# Engineering a nanobody against a zinc ribbon domain-containing protein

The target is a zinc ribbon domain-containing protein from Streptomycetaceae.

Target sequence: MPVRYRAACPDCRASFELTPGALRLAIGASRRTTFYSFTCPECGAAVRKPAGERIVELLSGGGVSTLRLHPTTS

Starting nanobody, numbered sequentially along the chain: QVQLQESGGGLVQAGGSLRLSCAASGHTLSDLDMGWFRQAPGKEREFVGAIPSDDDLISYADSVKDRFTISRDNAKNTVYLEMNNLKPEDTAVYYCAALRGSTGFFFDSDNYDYWGQGTQVTVSS

A model of the two together, with the target as the first chain:
Amino acid sequence: MPVRYRAACPDCRASFELTPGALRLAIGASRRTTFYSFTCPECGAAVRKPAGERIVELLSGGGVSTLRLHPTTS
Amino acid sequence: QVQLQESGGGLVQAGGSLRLSCAASGHTLSDLDMGWFRQAPGKEREFVGAIPSDDDLISYADSVKDRFTISRDNAKNTVYLEMNNLKPEDTAVYYCAALRGSTGFFFDSDNYDYWGQGTQVTVSS
């Protein structure tokens, strides 16, 4: 079942609906390294926001691309 | 132990707007993941949208894209579904539901623990 997400840009304060393909989910070793990201369609800002377990469930359930971050990648 | 009560349904002409309310009691709404579902006669219950307890990100079924808005008023312990540009295919009983800090996907009605009794929305052509 296809879904969309309403997100907001902290830089320009716009809100908008994004398809799952416009979002990415990064899951790190801890909550501090687990976040989702998108590019604001209004102002072009790169937005990154923390993703707790509930947001991870919401995004993964909708088919958002998920990347695993390694704590030692540098 | 959570009780949910929908209100605001009714008869509306196509292109019209309606706002549904879902009042929660027995628990603080800010701790609940909330969803809206709908069921037309002879059809399965369909996901409409979800607002997680951390509500920076709200999801909607693609079928209602750009037409419906979910919001939450924690002071009133109420979740709203604002429906705009209504179409006859939006005719259904609308239900609010709560996922009380449990596991499961937001888009599957089987994972919601608490349900309201529903409110009828009828969109005439």

All structures and outcomes here are computed predictions; none comes from a binding experiment.

## Step 1: Phe106→Asp/Phe107→Pro

Both swaps lie in the binder's CDR3 loop. Phe106 rests against target Arg54, Glu57 and Leu58, while Phe107 covers target Met1, Val3, Leu58, Gly61 and Gly62.

If the binder takes on this pair, its engagement with the target will likely be severely impaired. No reliable bound arrangement emerges. Removing both rings probably uncovers nonpolar surface on the target helix, and proline may also distort the loop. The starting sequence remains the working design.

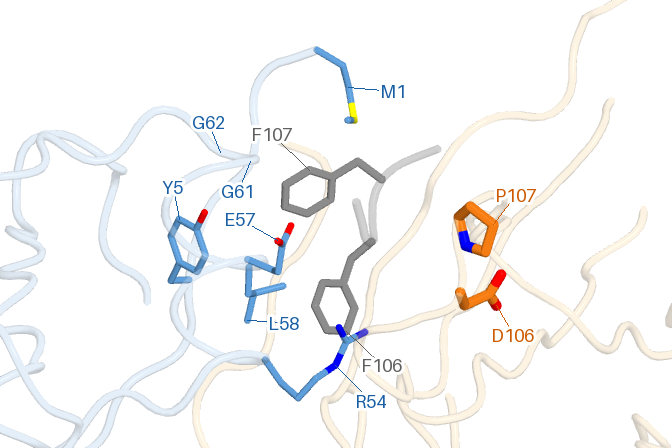
Phe106→Asp/Phe107→Pro overlaid on the starting pose near target Arg54, Leu58 and Gly61, with old side chains gray, new ones orange and target residues blue. Here and below, any dashes link polar atoms that lie close in one sampled model; the text follows the consensus of the predictions, so the two can differ.

## Step 2: Ala50→Phe/Leu57→Phe/Ile58→Val

In the binder's CDR2, Leu57 nestles among target Tyr5, Ala7, Tyr36, Ile55, Leu58 and Leu59. Binder Ile58 hydrogen-bonds to target Arg6, backbone to backbone, and Ala50 has no consistent contact.

This variant is predicted to bind far more loosely than the working design. Its position on the target is uncertain. The added rings may crowd the interface, although neither is tested alone.

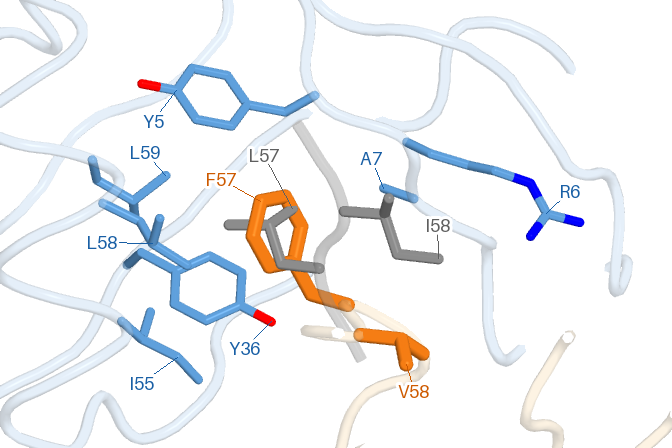
Leu57→Phe/Ile58→Val beside target Tyr5, Arg6, Tyr36 and Ile55.

## Step 3: Ser59→Gln/Phe106→Ser

Binder Ser59, in CDR2, sits against target Tyr5 and Leu58. Binder Phe106 lies along the target helix.

Placed in the working design, these swaps appear strongly unfavorable to predicted binding. The complex has no dependable geometry. Glutamine may be too long for the space serine occupies, and a serine at 106 could hardly replace a broad aromatic surface.

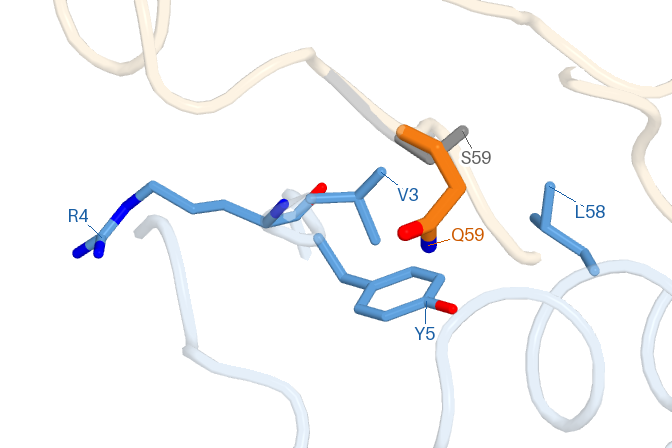
Ser59→Gln overlaid on the earlier pose near target Tyr5 and Leu58.

## Step 4: Ser53→Arg/Leu99→Pro/Thr103→Ile/Phe107→Trp

Binder Ser53 in CDR2, and Leu99 and Thr103 in CDR3, only graze target Arg54. Binder Phe107 spans the target's N-terminus and the end of its helix.

Predicted affinity falls sharply relative to the working design, and no clear binding mode is found. Arginine might repel target Arg54, proline might reshape CDR3, or tryptophan might be too large. These possibilities cannot be separated.

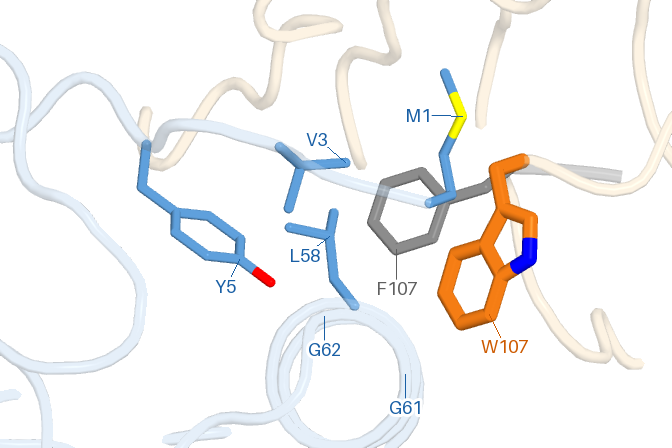
Phe107→Trp among target Met1, Val3, Leu58 and Gly62.

## Step 5: Leu57→Trp/Phe105→Arg

Binder Leu57 fills the hydrophobic pocket between the target's strands and helix. Phe105, in CDR3, brushes target Glu57.

With these swaps, engagement is expected to be greatly weakened. Trp57 reaches target Leu23 and hydrogen-bonds to target Tyr36, but both it and binder Ser59 lose their packing against target Leu58. The bulky indole may wedge CDR2 away from the helix, so that new contacts come at the cost of fit. Binder Arg105 finds no lasting partner and may share the blame.

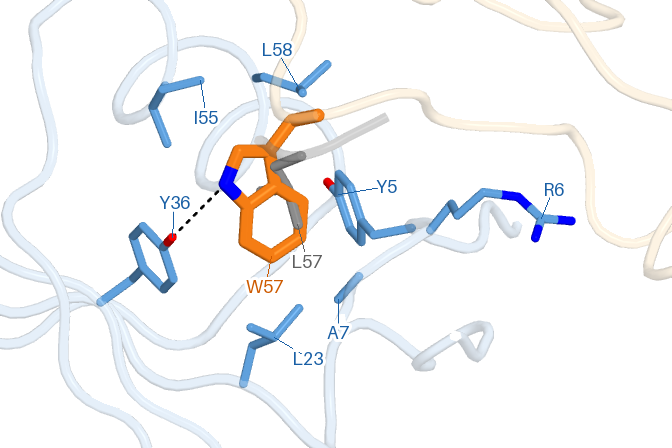
Leu57→Trp with target Tyr5, Leu23, Tyr36 and Leu58.

## Step 6: Ser59→Tyr/Thr103→Tyr/Phe105→Asn

Binder Ser59 tucks against target Tyr5 and Leu58, whereas Thr103 and Phe105 merely skim the target helix.

The prediction is for much looser binding than the working design, with no trustworthy placement. As with glutamine, a larger residue at 59 may not fit, though the CDR3 swaps could contribute.

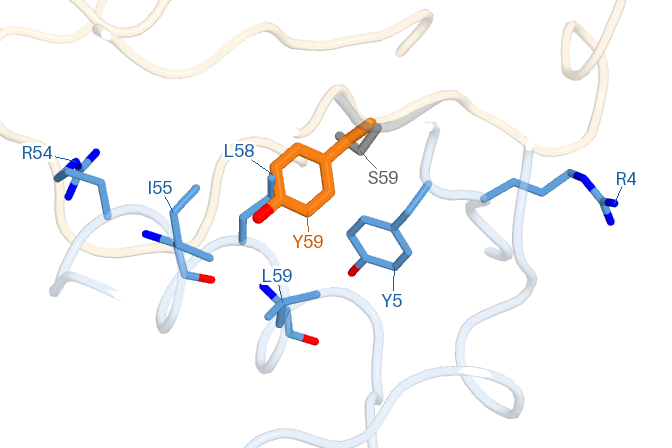
Ser59→Tyr overlaid on the earlier pose near target Tyr5, Ile55 and Leu58.

## Step 7: Ser53→Leu/Ser59→Asn

Of these CDR2 serines, Ser53 lies at the fringe of target Arg54, and Ser59 meets target Tyr5 and Leu58.

The pair seems highly unfavorable to modelled binding. No convincing complex forms. Every replacement of binder Ser59 so far is larger and accompanies a steep loss, suggesting a tight space, although each comes with other swaps.

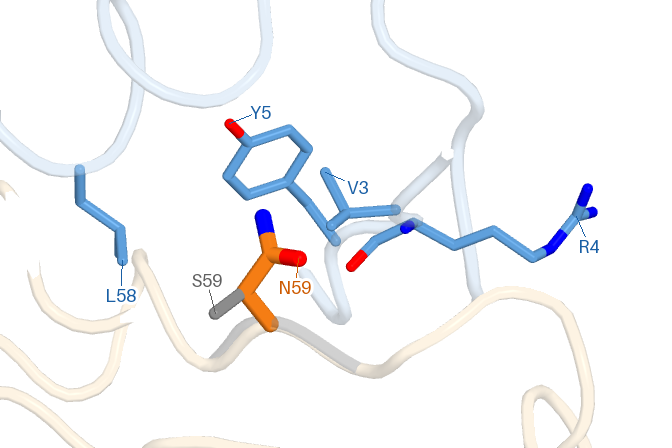
Ser59→Asn overlaid on the earlier pose beside target Val3, Tyr5 and Leu58.

## Step 8: Asp33→Glu/Leu57→Phe/Phe105→Tyr/Phe106→Thr

Binder Asp33, in CDR1, forms a salt bridge with target Arg54. Leu57 occupies the pocket, Phe106 leans on the helix, and Phe105 lightly touches target Glu57.

Against the working design, computed affinity drops steeply. The new contacts cannot be assigned reliably. Glutamate keeps the charge but may misalign the salt bridge, and earlier suspects recur: a ring added at 57 and a ring removed at 106.

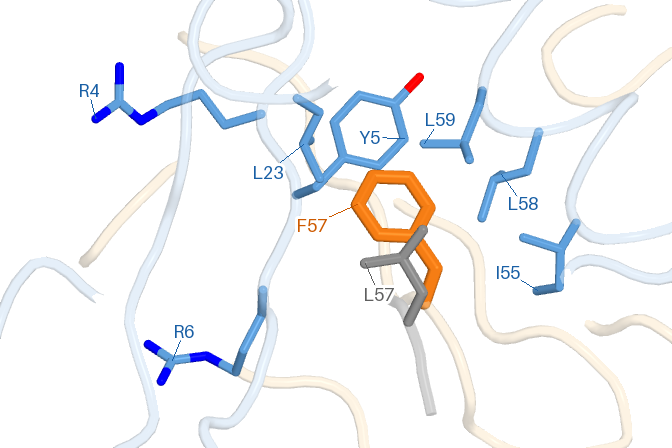
Leu57→Phe overlaid on the earlier pose among target Tyr5, Leu23, Ile55 and Leu59.

## Step 9: Ile58→Ala/Leu99→Thr/Gly101→Leu/Thr103→Gly

Binder Ile58 pairs with the backbone of target Arg6. In CDR3, Leu99 and Thr103 graze target Arg54, and Gly101 has no regular partner.

If the binder adopts this set, its engagement will likely be badly impaired. It docks differently: Gly103 makes a backbone hydrogen bond to target Lys49, Leu101 brushes target Arg13, and Ala58 and Thr99 hold no stable contact. Moving a glycine within CDR3 may change the loop's preferred shape and disfavor the original orientation.

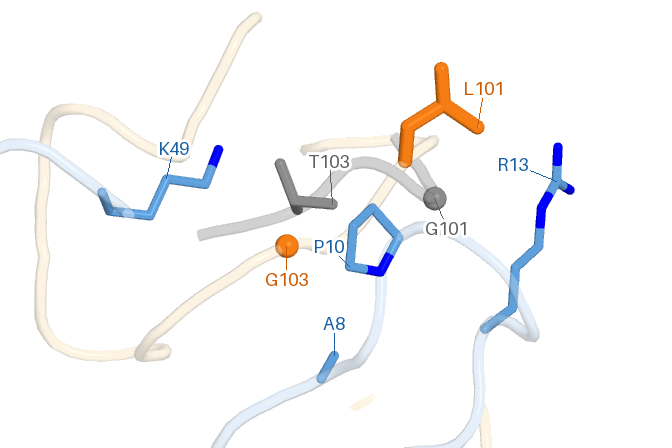
Gly101→Leu/Thr103→Gly near target Arg13 and Lys49, with the earlier binder overlaid on the variant's pose.

## Step 10: Ile58→Glu/Phe105→Asn/Phe107→Ser

Binder Ile58 bonds to target Arg6 through its backbone, Phe105 skims target Glu57, and Phe107 covers the patch around target Val3 and Gly61.

Predicted binding is about indistinguishable from that of the working design, which stays unchanged. Binder Glu58 keeps the backbone bond, which needs no particular side chain. Asn105 grazes target Gly61, and Ser107 loses the ring's contacts.

Elsewhere, binder Asp54 gains packing against target Ile55, while binder Leu57 loses it with target Tyr5 and Leu58, and binder Asp62 with target Arg4. These contacts do not explain the even result, but a ring at 107 appears dispensable in this combination.

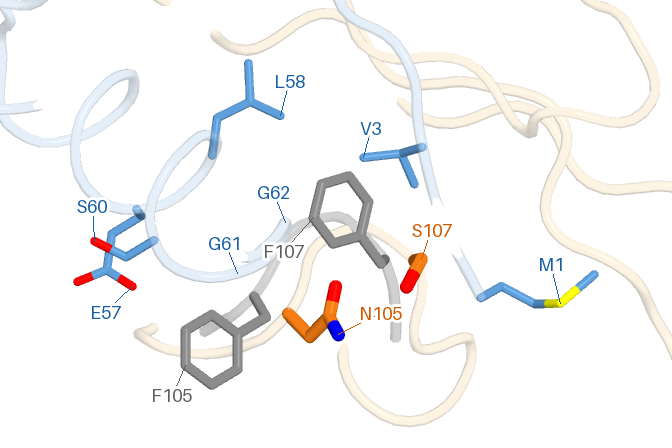
Phe105→Asn/Phe107→Ser near target Val3, Glu57 and Gly61.

## Step 11: Pro52→Ser/Leu99→Pro/Ser102→Gly/Phe107→Met

Binder Pro52, in CDR2, presses against target Ile55 and Leu58. In CDR3, Ser102 makes a backbone hydrogen bond to target Arg54, Leu99 brushes that arginine, and Phe107 covers the helix end.

Together the swaps look very unfavorable to computed binding, and the binder has no well-defined placement. Since position 107 can tolerate serine, lost Pro52 packing or altered CDR3 flexibility may matter more than the methionine.

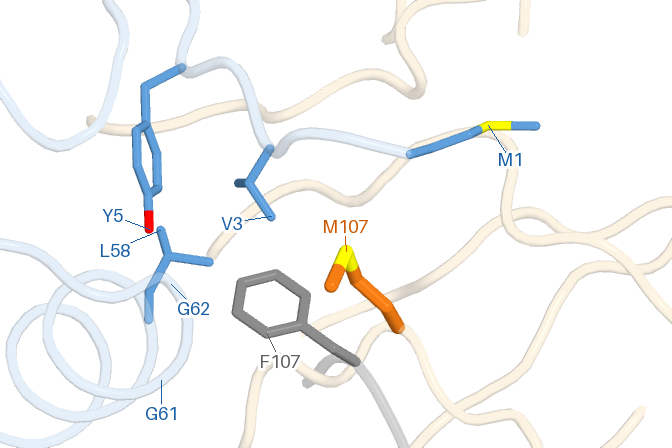
Phe107→Met beside target Met1, Val3, Leu58 and Gly61.

## Step 12: Leu29→Ile/Phe107→Tyr

Binder Leu29, in CDR1, makes no sustained target contact. Phe107 lies against target Met1, Val3, Leu58, Gly61 and Gly62.

Predicted affinity increases, and both swaps enter the working design. Tyr107 retains the ring's packing and adds hydrogen bonds to target Tyr5 and the backbone of target Leu58. Binder Asp33 also gains packing against target Arg54, while Ile29 stays out of contact. The likely explanation is a hydroxyl that finds polar partners without displacing the ring, though an indirect effect of Ile29 remains possible.

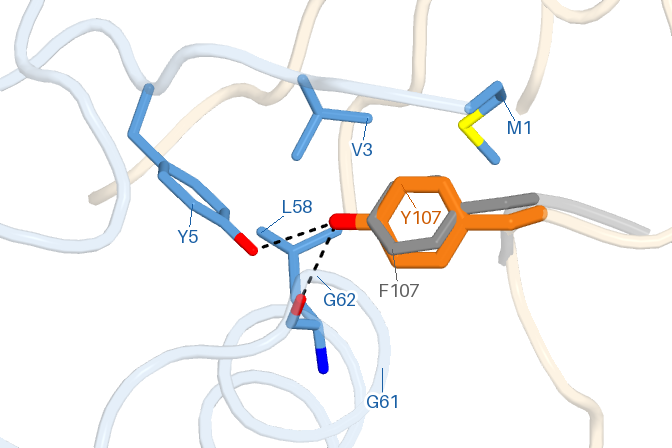
Phe107→Tyr with target Val3, Tyr5, Leu58 and Gly62.

## Step 13: Asp56→Lys/Leu57→Val/Ile58→His/Gly101→Leu

In CDR2, Asp56 lightly touches target Arg6 and Tyr36, Leu57 fills the pocket, and Ile58 pairs with the target strand. Binder Gly101 now grazes target Arg54.

Should the binder take on these swaps, engagement is expected to suffer greatly. No credible docking results. Valine may underfill the pocket, and lysine brings positive charge toward target Arg6 and Lys49.

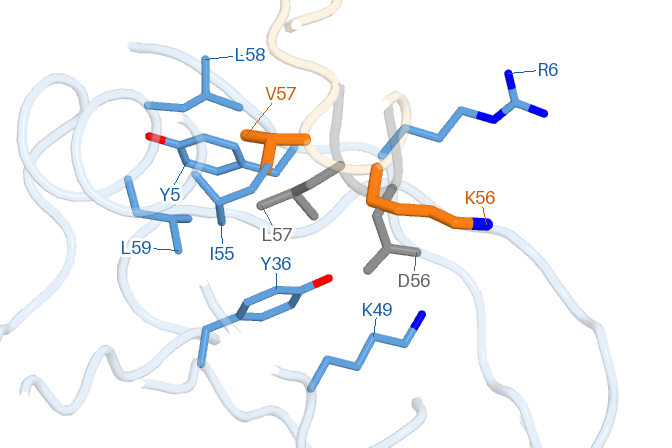
Asp56→Lys/Leu57→Val overlaid on the earlier pose near target Arg6, Tyr36 and Lys49.

## Step 14: Leu57→Ile/Ser102→Pro/Phe105→Ser/Asn111→Asp

Binder Leu57 sits in the pocket. In the working design's CDR3, Ser102 skims target Glu53 and Arg54, Phe105 rests on target Glu57, and Asn111 has no persistent contact.

This variant is predicted to bind more tightly and becomes the working design. Ile57 packs against target Tyr5 and Tyr36, a narrower footprint than leucine's, and Pro102 makes a backbone hydrogen bond to target Arg54. Ser105 only brushes target Glu57, Asp111 remains unengaged, and binder Asp33 loses its added packing.

The contacts alone do not account for the gain. Proline may hold CDR3 in a useful shape, but no swap is isolated.

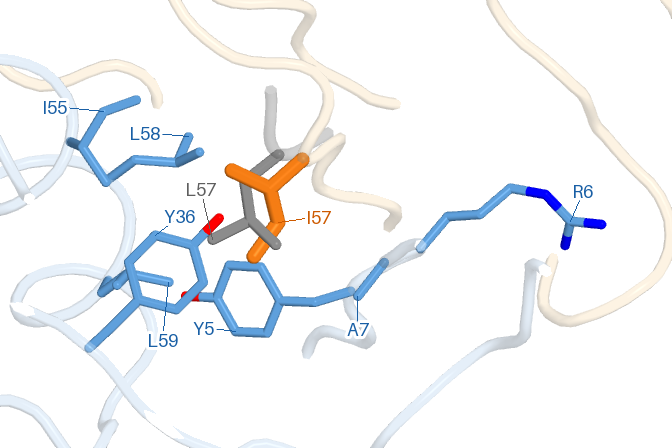
Leu57→Ile among target Tyr5, Ala7, Tyr36 and Ile55.

## Step 15: Ala50→Tyr/Asp56→Arg

Binder Ala50 now just reaches target Leu58, and binder Asp56 forms a salt bridge with target Lys49.

In the working design, this pair appears deeply unfavorable to predicted binding. The bound geometry is unresolved. Reversing the charge at 56 probably turns attraction into repulsion, in line with the lysine variant. Tyrosine at 50 may also crowd the interface, as suspected for phenylalanine.

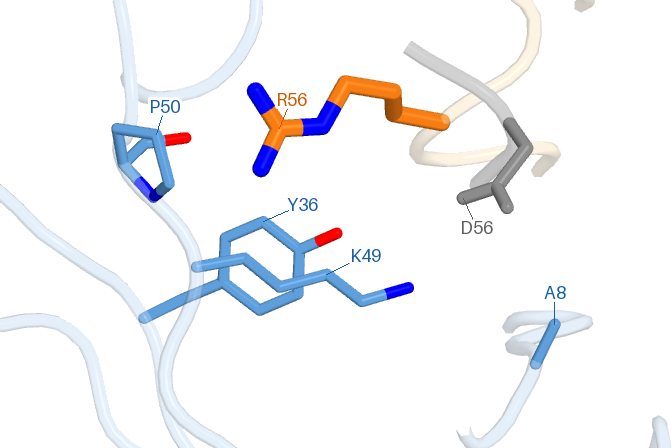
Asp56→Arg overlaid on the earlier pose near target Tyr36 and Lys49.

## Step 16: Asp55→Pro/Gly101→Asp/Asp110→Gly

Binder Asp55, in CDR2, hydrogen-bonds to target Tyr36 and lies against target Ile55. Gly101 and Asp110, in CDR3, have no steady partners.

Computed affinity rises relative to the working design, and all three swaps are kept. Pro55 gives up the aspartate's contacts, but binder Asp56 now hydrogen-bonds to target Tyr36, and binder Ile57 gains packing against target Ala7. Asp101 grazes target Arg54, while Gly110 stays unengaged. Proline may shape CDR2 so that its neighbors fit better, and Asp101 may add electrostatic attraction.

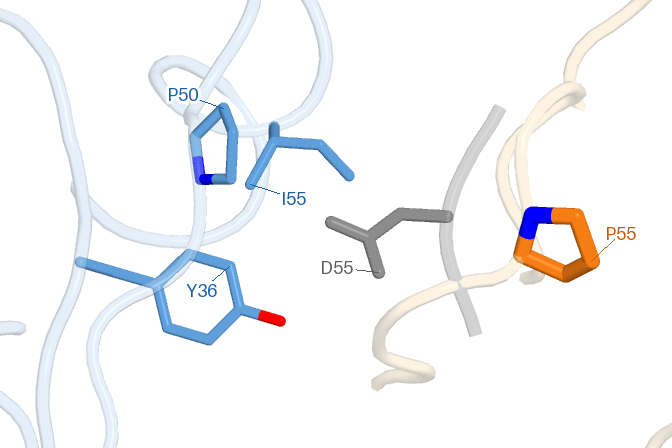
Asp55→Pro near target Tyr36, Pro50 and Ile55.

## The resulting design

The best design carries the swaps from steps 12, 14 and 16 and is predicted to bind far better than the starting nanobody.

Final sequence: QVQLQESGGGLVQAGGSLRLSCAASGHTISDLDMGWFRQAPGKEREFVGAIPSDPDIISYADSVKDRFTISRDNAKNTVYLEMNNLKPEDTAVYYCAALRDPTGSFYDSGDYDYWGQGTQVTVSS

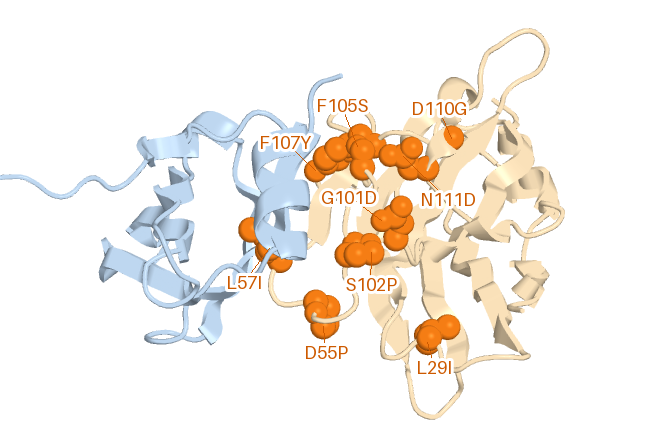
The whole final complex, with the target pale blue, the binder pale orange and side chains that differ from the start as orange spheres.

## What this target wants from a binder

The predictions favor a binder that pairs with the target's N-terminal strand and covers the adjacent helix. Binder Ile58, Tyr60 and Asp62 bond backbone to backbone with target Arg6, Arg4 and Pro2, while framework Phe47 covers target Met1 and Val3.

The pocket around target Tyr5, Tyr36 and Ile55 appears to prefer a medium aliphatic side chain, isoleucine or leucine, at binder position 57. Around target Leu58, the favored designs keep binder Pro52, a small Ser59 and an aromatic Phe106, with Tyr107 supplying both packing and hydrogen bonds.

Acidic residues at binder positions 33 and 56 complement target Arg54 and Lys49. Prolines at 55 and 102 accompany predicted gains, perhaps by stiffening the loops, and position 105 tolerates small polar residues.

The predictions disfavor variants with rings at 50 or 57, larger residues at 59, positive charge at 56, proline at 99, or loss of the ring at 106. Because every step combines swaps, these preferences are inferences from recurring patterns.